Client: The target is the molybdopterin synthase sulfur carrier subunit from Roseovarius: MVQVRIWGSLASATDDQTEVEIEAGTLRELLDGLAEKYPGLKPQLDRGVSVAIDGKVYNDSWFTPIQPDSEVVLLARLRGG

The starting antibody Fv, numbered sequentially along each chain, is: VH: DVQLQESGPGLVKPSQSLSLTCSVTGYSIARGHSWNWIRQFPGNKLEWMGYINAKGGTYYNPSLKNRVSITRDTSKNQFFLKLNSVTAEDTARYYCTRFRLGFDYWGQGTLVTVSA VL: DIVMTQSQKFMSTSVGDRVSITCKASQNVLDLFAWYQQKPGQSPKLLIYSADTRYTGVPDRFTGSGSGTDFTLTINNMKSEDLADYFCQQGLRRYPTFGAGTKLELK

Folding the sequences together gives this model.
């Protein structure tokens, strides 16, 4: 199980839970698991998100491995500026 | 309207344990977010101590994890700090606070003095 | 550990001035960054979150800017009630860290 911090307004789609647990070993599995467990996230996931894994940002590197003790943050796509 | 209030003894002897309570109104600690303890030393330095999340998971500052524990009672909407084996260096103002987008609600803080 | 550095410990200012307080992070923290105000005898108050977004009730004379490693809090038209300590904070990691603070003082 990977713990995911849900940043900002995204938490409204996870029933105001700013930390959730998902069974995943890769970024793809994480995003798929989030969409399955929290269907309200799916529109934002489809529009695009950024994922910080242990402080490093990934936008579309779906096969990136995730360790069970990794610090993971889900963000809406980062703002320009 | 969310409010947090710290309570507990203001004086603790060295080698004993410091125990504090945070009472929360206006939001269930089991519903969302993280519920944190932060202390402020003389000289204003802020140090995050740890949190308990809405599902009861705990995370601690690595420099304190052998001494700190955070627990809760969801029926009373309270969470607790215990800090073991205190020394004079643990003298600080202790705050409970909620993290959502930042630390958005703070208690007024309680001064704890560690003195023989 | 992500070190948050506020290079100016004290800043002298006057009512009506434009004041800028800076904070540097030791690594990229994206926009997961906040500013806090603390007046004597009070708890810290959240001013700015996500680097540039004012918290509810914060006057528009307070603006946050920056991303990544370099962040600035600007107070336009400084008022006497703005005399306080200001702290920066990163929220990228689960283990948040704070700057040492900048105290605004009257000239």

Consultant: All structures and binding effects here are computational predictions, not experimental measurements.

Client: What happens with heavy-chain Y51D in CDR-H2 and light-chain S50R in CDR-L2?

Consultant: The variant comes out behind the starting design in the prediction. Neither has a reliable placement on the target, so contacts cannot explain the effect of the added charges.

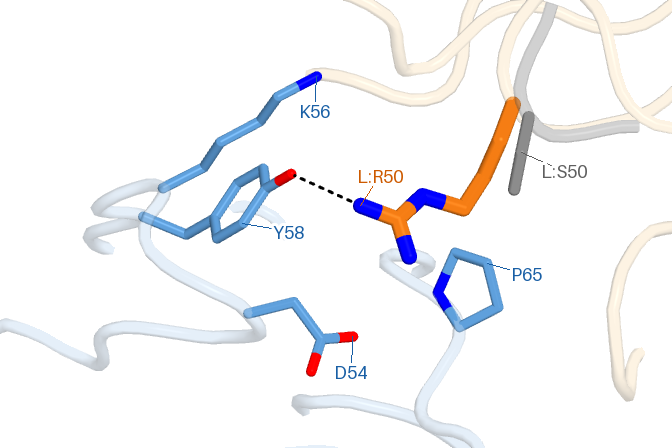
Light-chain S50R with target Asp54, Lys56, Tyr58 and Pro65, the old binder overlaid on the new pose; in close-ups, the old side chain is gray, the new one orange and the target's residues blue. Only one of the repeated predictions is pictured each time, with dashes for its possible hydrogen bonds; a bond that most other predictions lack is treated as absent in the text.

Client: And heavy-chain Y59E with light-chain S50P, in those same loops?

Consultant: That is a poorer predicted binder than the start. The pose remains uncertain, leaving no structural explanation.

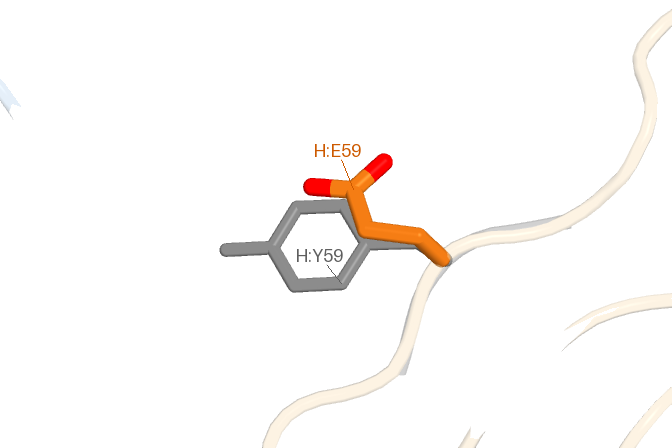
Heavy-chain Y59E, the old binder overlaid on the new pose, with no target residue near enough to draw.

Client: What about light-chain R94T in CDR-L3?

Consultant: It falls behind in the prediction. A positive charge goes, but with the pose still unsettled, no contact can be blamed.

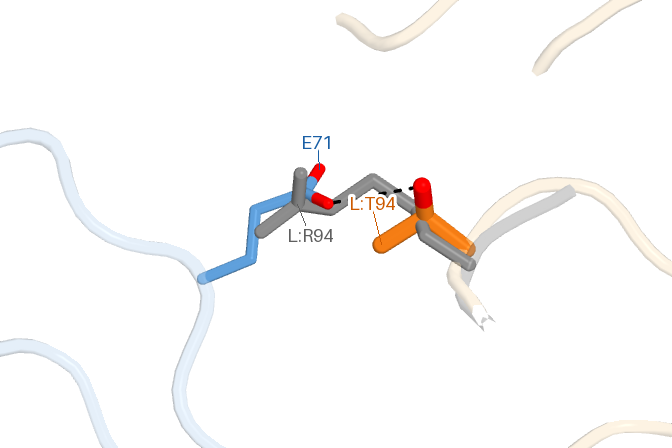
Light-chain R94T with target Glu71, the old binder overlaid on the new pose.

Client: How does light-chain P96Y, also in CDR-L3, fare?

Consultant: It comes out far ahead in the prediction and becomes the best design so far. The complex now has a credible pose, with Tyr96 hydrogen-bonding to Arg5 on a target strand. That bond, the aromatic bulk or release from proline's backbone constraint could each contribute.

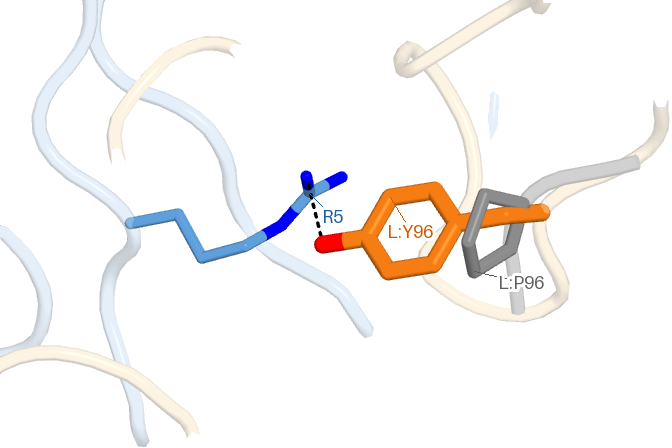
Light-chain P96Y with target Arg5.

Client: With Tyr96 kept, what does light-chain G91T do?

Consultant: Predicted binding is about level, so Gly91 stays. Both versions of this CDR-L3 residue hydrogen-bond to the target's Arg5 through their backbone. Threonine adds contact with target Trp7, and light-chain Arg94 no longer sits close to Arg5's like charge, yet there is no net benefit.

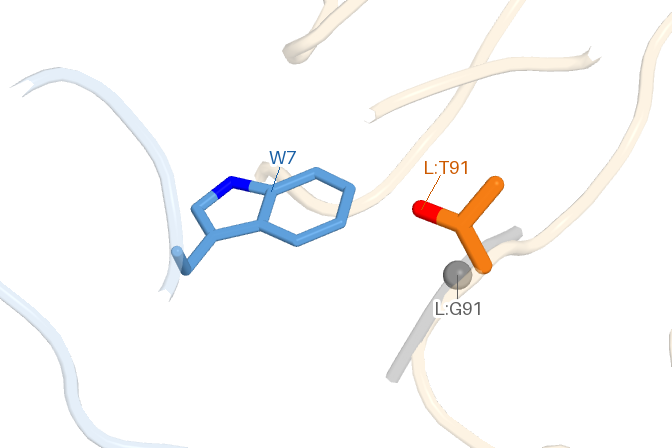
Light-chain G91T with target Trp7.

Client: And heavy-chain F99L in CDR-H3?

Consultant: It is a poorer predicted binder than the best design so far. Phe99 rests against Trp7 in a target loop, whereas leucine only grazes target Thr18, and heavy-chain Leu101 loses Trp7 too. Heavy-chain Tyr27 and His33 gain hydrogen bonds to target Asp16, but these apparently cannot replace the packing around the tryptophan.

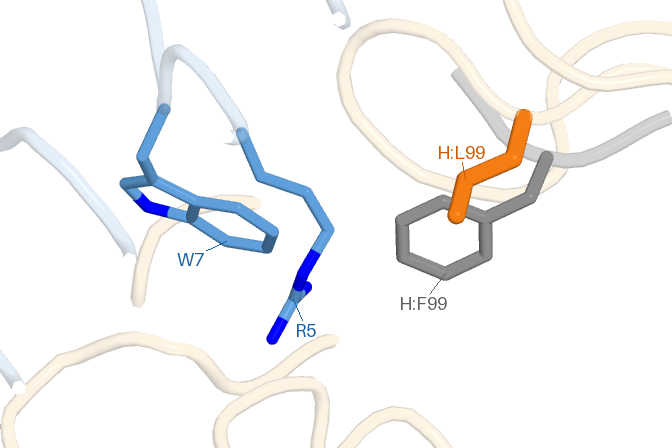
Heavy-chain F99L with target Arg5 and Trp7.

Client: What comes of light-chain R93N in CDR-L3?

Consultant: The prediction puts it behind. Arg93 lies against the target's Asp54 and Glu71, hydrogen-bonding to the former's backbone and forming a salt bridge with the latter. Short, neutral asparagine keeps only packing with Glu71. Heavy-chain Leu101 also loses target Trp7, and light-chain Tyr96 its bond to Arg5. This acidic patch seems to suit a long, positive side chain.

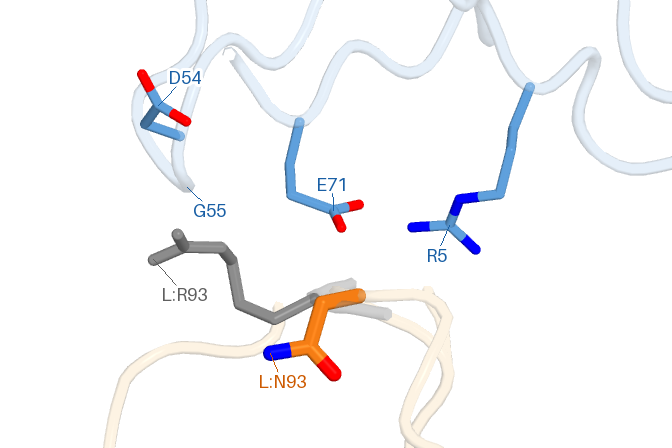
Light-chain R93N with target Arg5, Asp54, Gly55 and Glu71.

Client: How about heavy-chain R31T in CDR-H1 together with light-chain R94Y?

Consultant: That is a much poorer predicted binder. Both positions keep their backbone hydrogen bonds, to target Gln17 and Glu71 respectively. Tyr94 even removes the like-charge pairing with target Arg5, and heavy-chain Tyr59 gains contact with target Gln3. However, heavy-chain Leu101 leaves Trp7, and light-chain Arg93 loses its bond to Asp54's backbone. Those indirect losses may matter, but neither substitution can be singled out.

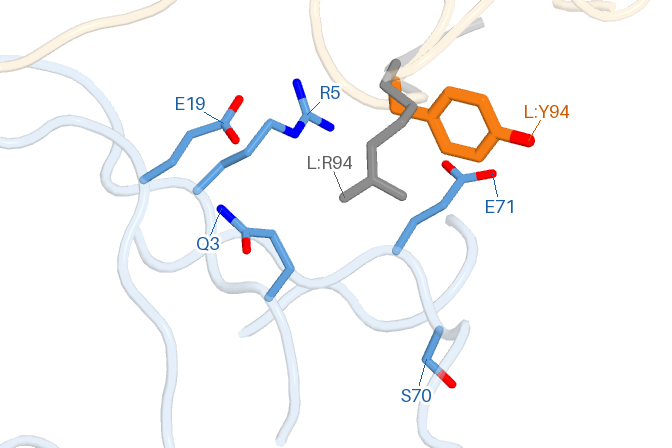
Light-chain R94Y with target Gln3, Arg5, Glu19, Ser70 and Glu71.

Client: And heavy-chain N53L in CDR-H2 with light-chain L32D in CDR-L1?

Consultant: The pair comes out far behind in the prediction. Asn53 hydrogen-bonds to target Glu19, and Leu32 nestles against target Trp7 and Val73; with the substitutions, the pose becomes unreliable. Leucine's side chain cannot hydrogen-bond, and aspartate brings charge to a hydrophobic patch, so either could be responsible.

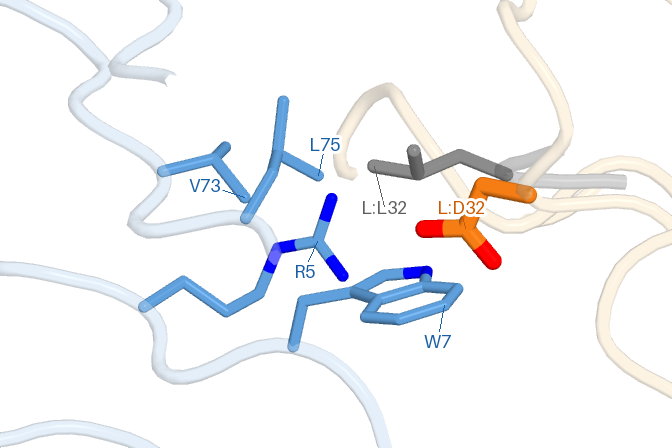
Light-chain L32D with target Arg5, Trp7, Val73 and Leu75.

Client: What does heavy-chain L101F do in CDR-H3?

Consultant: It gives a better predicted binder, now the best design so far. Leucine contacts the target's Trp7 and Gly8. Phenylalanine keeps both and also reaches helical Ala11 and loop residue Thr18, so the larger ring probably fills this surface more completely.

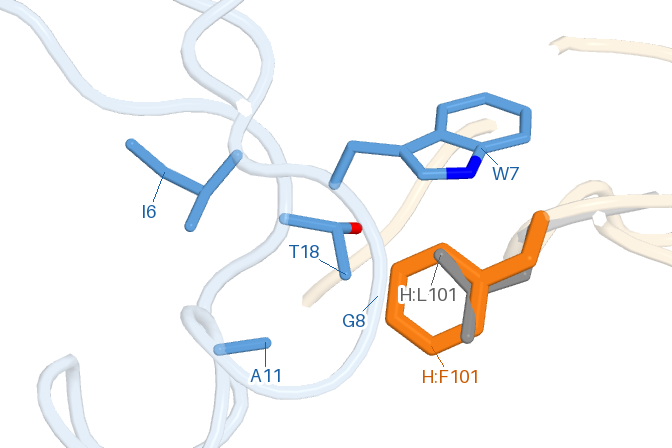
Heavy-chain L101F with target Ile6, Trp7, Gly8, Ala11 and Thr18.

Client: With Phe101 carried forward, what about heavy-chain S34N in CDR-H1?

Consultant: It lands behind in the prediction. Serine and asparagine both just brush target Glu19, but heavy-chain His33 loses its packing with target Asp16 and Thr18, and heavy-chain Tyr51 with Glu19. The larger side chain may unsettle its neighbors.

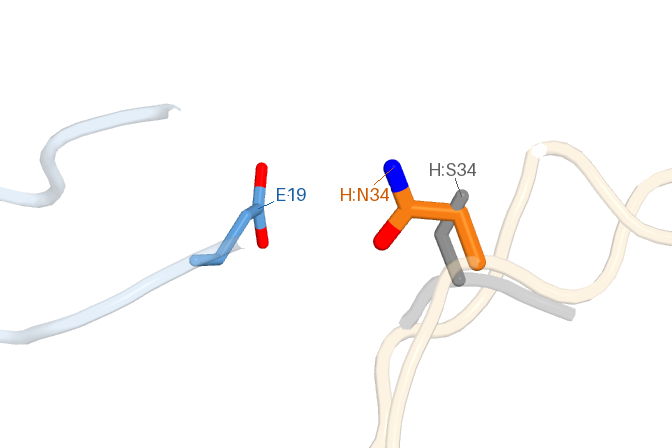
Heavy-chain S34N with target Glu19.

Client: How do heavy-chain G32S in CDR-H1 and light-chain L92F in CDR-L3 fare together?

Consultant: They come out ahead in the prediction, and both enter the best design so far. Gly32 only skims target Gln17, while serine sits against it and hydrogen-bonds to the backbones of target Asp16 and Thr18. Phe92 retains leucine's backbone bond to target Arg5 and its contact with Gly55, and extends to Ala52. Light-chain Arg93 also gains Gly55, though light-chain Leu30 loses target Leu75. Polar anchoring and broader packing are both plausible contributors, and the credit cannot be divided.

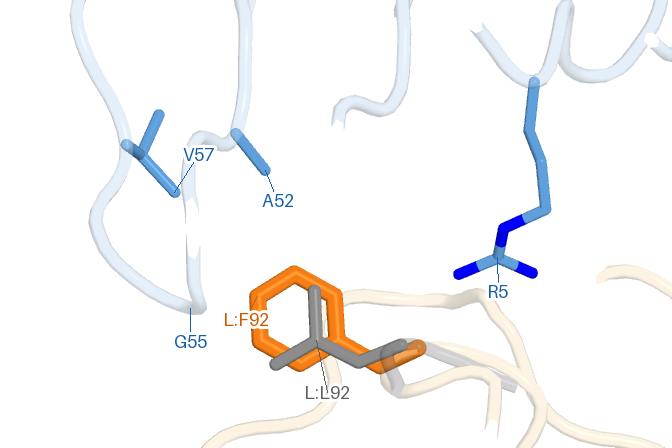
Light-chain L92F with target Arg5, Ala52, Gly55 and Val57.

Client: What about light-chain L32M with light-chain Y96F?

Consultant: Predicted binding is essentially unchanged, and neither is adopted. Methionine keeps leucine's contacts with target Trp7 and Leu75 and adds Val73, while Phe96, lacking the hydroxyl, loses the bond to target Arg5. Elsewhere, light-chain Leu30 regains Leu75 and heavy-chain Arg31 bonds to target Asp15's backbone, but light-chain Ser50 loses its hydrogen bond to Trp7. Gains may offset losses; at least in this combination, the Tyr96 hydroxyl is dispensable.

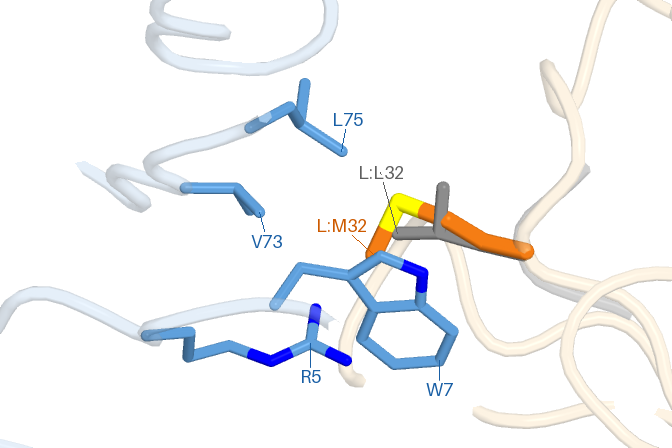
Light-chain L32M with target Arg5, Trp7, Val73 and Leu75.

Client: And heavy-chain R100K in CDR-H3?

Consultant: The prediction has it about even, so Arg100 stays. Both side chains form a salt bridge with target Asp16, suggesting that either positive group serves.

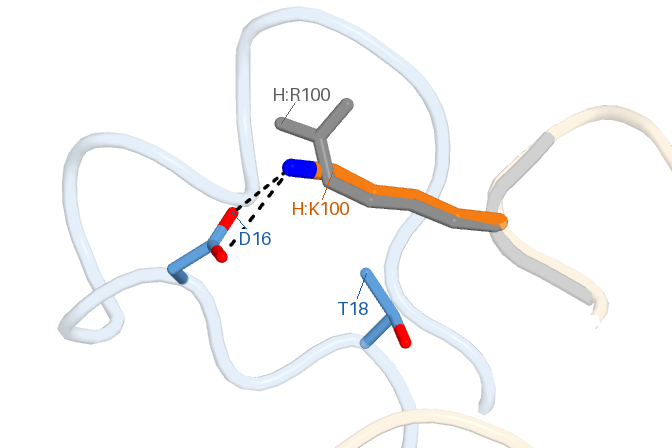
Heavy-chain R100K with target Asp16 and Thr18.

Client: What happens with light-chain L30I in CDR-L1 plus light-chain F92Y?

Consultant: This is neither a better nor a poorer predicted binder, and it is not kept. Isoleucine holds leucine's contact with target Leu78 but loses Val57. Tyrosine preserves phenylalanine's contacts and adds a hydrogen bond to the backbone of target Gly55. The effects may cancel, or both may be small.

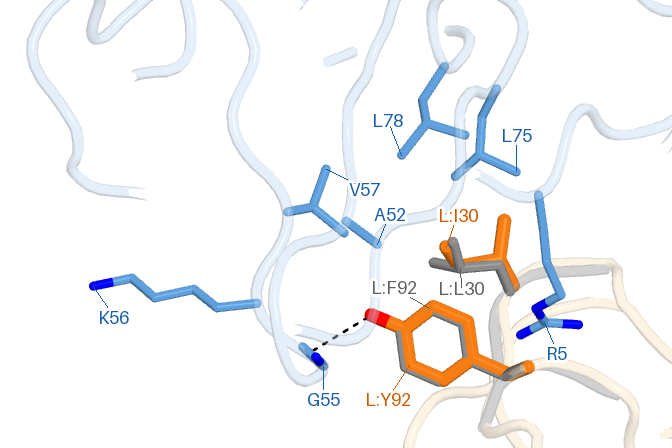
Light-chain F92Y and L30I with target Arg5, Ala52, Gly55, Lys56, Val57, Leu75 and Leu78.

Client: How does light-chain R94V do?

Consultant: It roughly ties in the prediction, so Arg94 remains. Valine keeps the backbone bond and packing with target Glu71, and replaces the like-charge approach to target Arg5 with simple contact. That apparent repulsion seems to cost little.

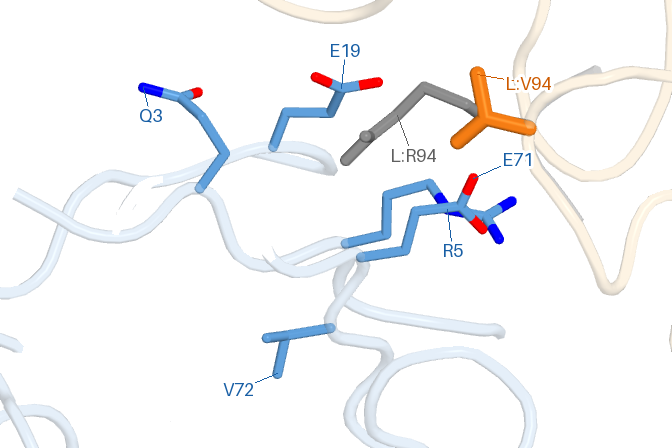
Light-chain R94V with target Gln3, Arg5, Glu19, Glu71 and Val72.

Client: And light-chain G91D?

Consultant: It comes out behind in the prediction. Like threonine earlier, aspartate keeps the backbone bond to target Arg5 and touches Trp7, but here light-chain Tyr96 loses its bond to Arg5. Since threonine is tolerated, charge beside the tryptophan is a likelier problem than size alone.

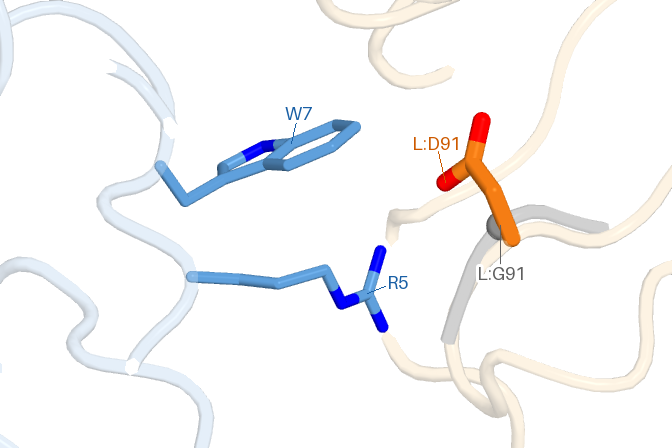
Light-chain G91D with target Arg5 and Trp7.

Client: Which design is best overall?

Consultant: The one with heavy-chain G32S and L101F and light-chain L92F and P96Y. It is a far better predicted binder than the start, with a confidently modelled interface: VH: DVQLQESGPGLVKPSQSLSLTCSVTGYSIARSHSWNWIRQFPGNKLEWMGYINAKGGTYYNPSLKNRVSITRDTSKNQFFLKLNSVTAEDTARYYCTRFRFGFDYWGQGTLVTVSA VL: DIVMTQSQKFMSTSVGDRVSITCKASQNVLDLFAWYQQKPGQSPKLLIYSADTRYTGVPDRFTGSGSGTDFTLTINNMKSEDLADYFCQQGFRRYYTFGAGTKLELK

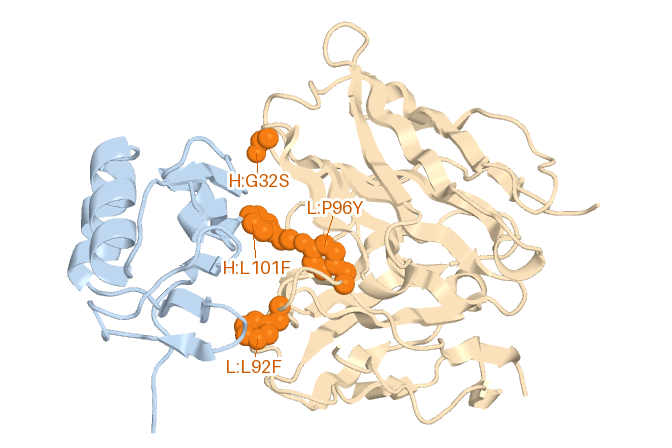
The final complex, with the target pale blue, the binder pale orange and side chains that differ from the start as orange spheres.

Client: What does this target want from a binder?

Consultant: The predictions favor hydrophobic enclosure of its Trp7, using aromatic rings at heavy-chain 99 and 101 and a nonpolar side chain at light-chain 32. Along its Arg5, they favor backbone hydrogen bonds from light-chain 91 and 92, and an aromatic residue at light-chain 96. The best design also has a ring at light-chain 92 covering target Ala52 and Gly55.

Around that core, they favor positive side chains at light-chain 93 and heavy-chain 100, facing target Glu71 and Asp16. Heavy-chain Ser32, His33, Tyr51 and Asn53 supply hydrogen bonds along the target's stretch from Asp16 to Glu19.

They disfavor trading heavy-chain Phe99 for leucine, light-chain Arg93 for asparagine or heavy-chain Ser34 for the bulkier asparagine, and placing aspartate beside the target's Trp7. An extra contact alone does not guarantee better predicted binding, especially when neighboring residues lose theirs.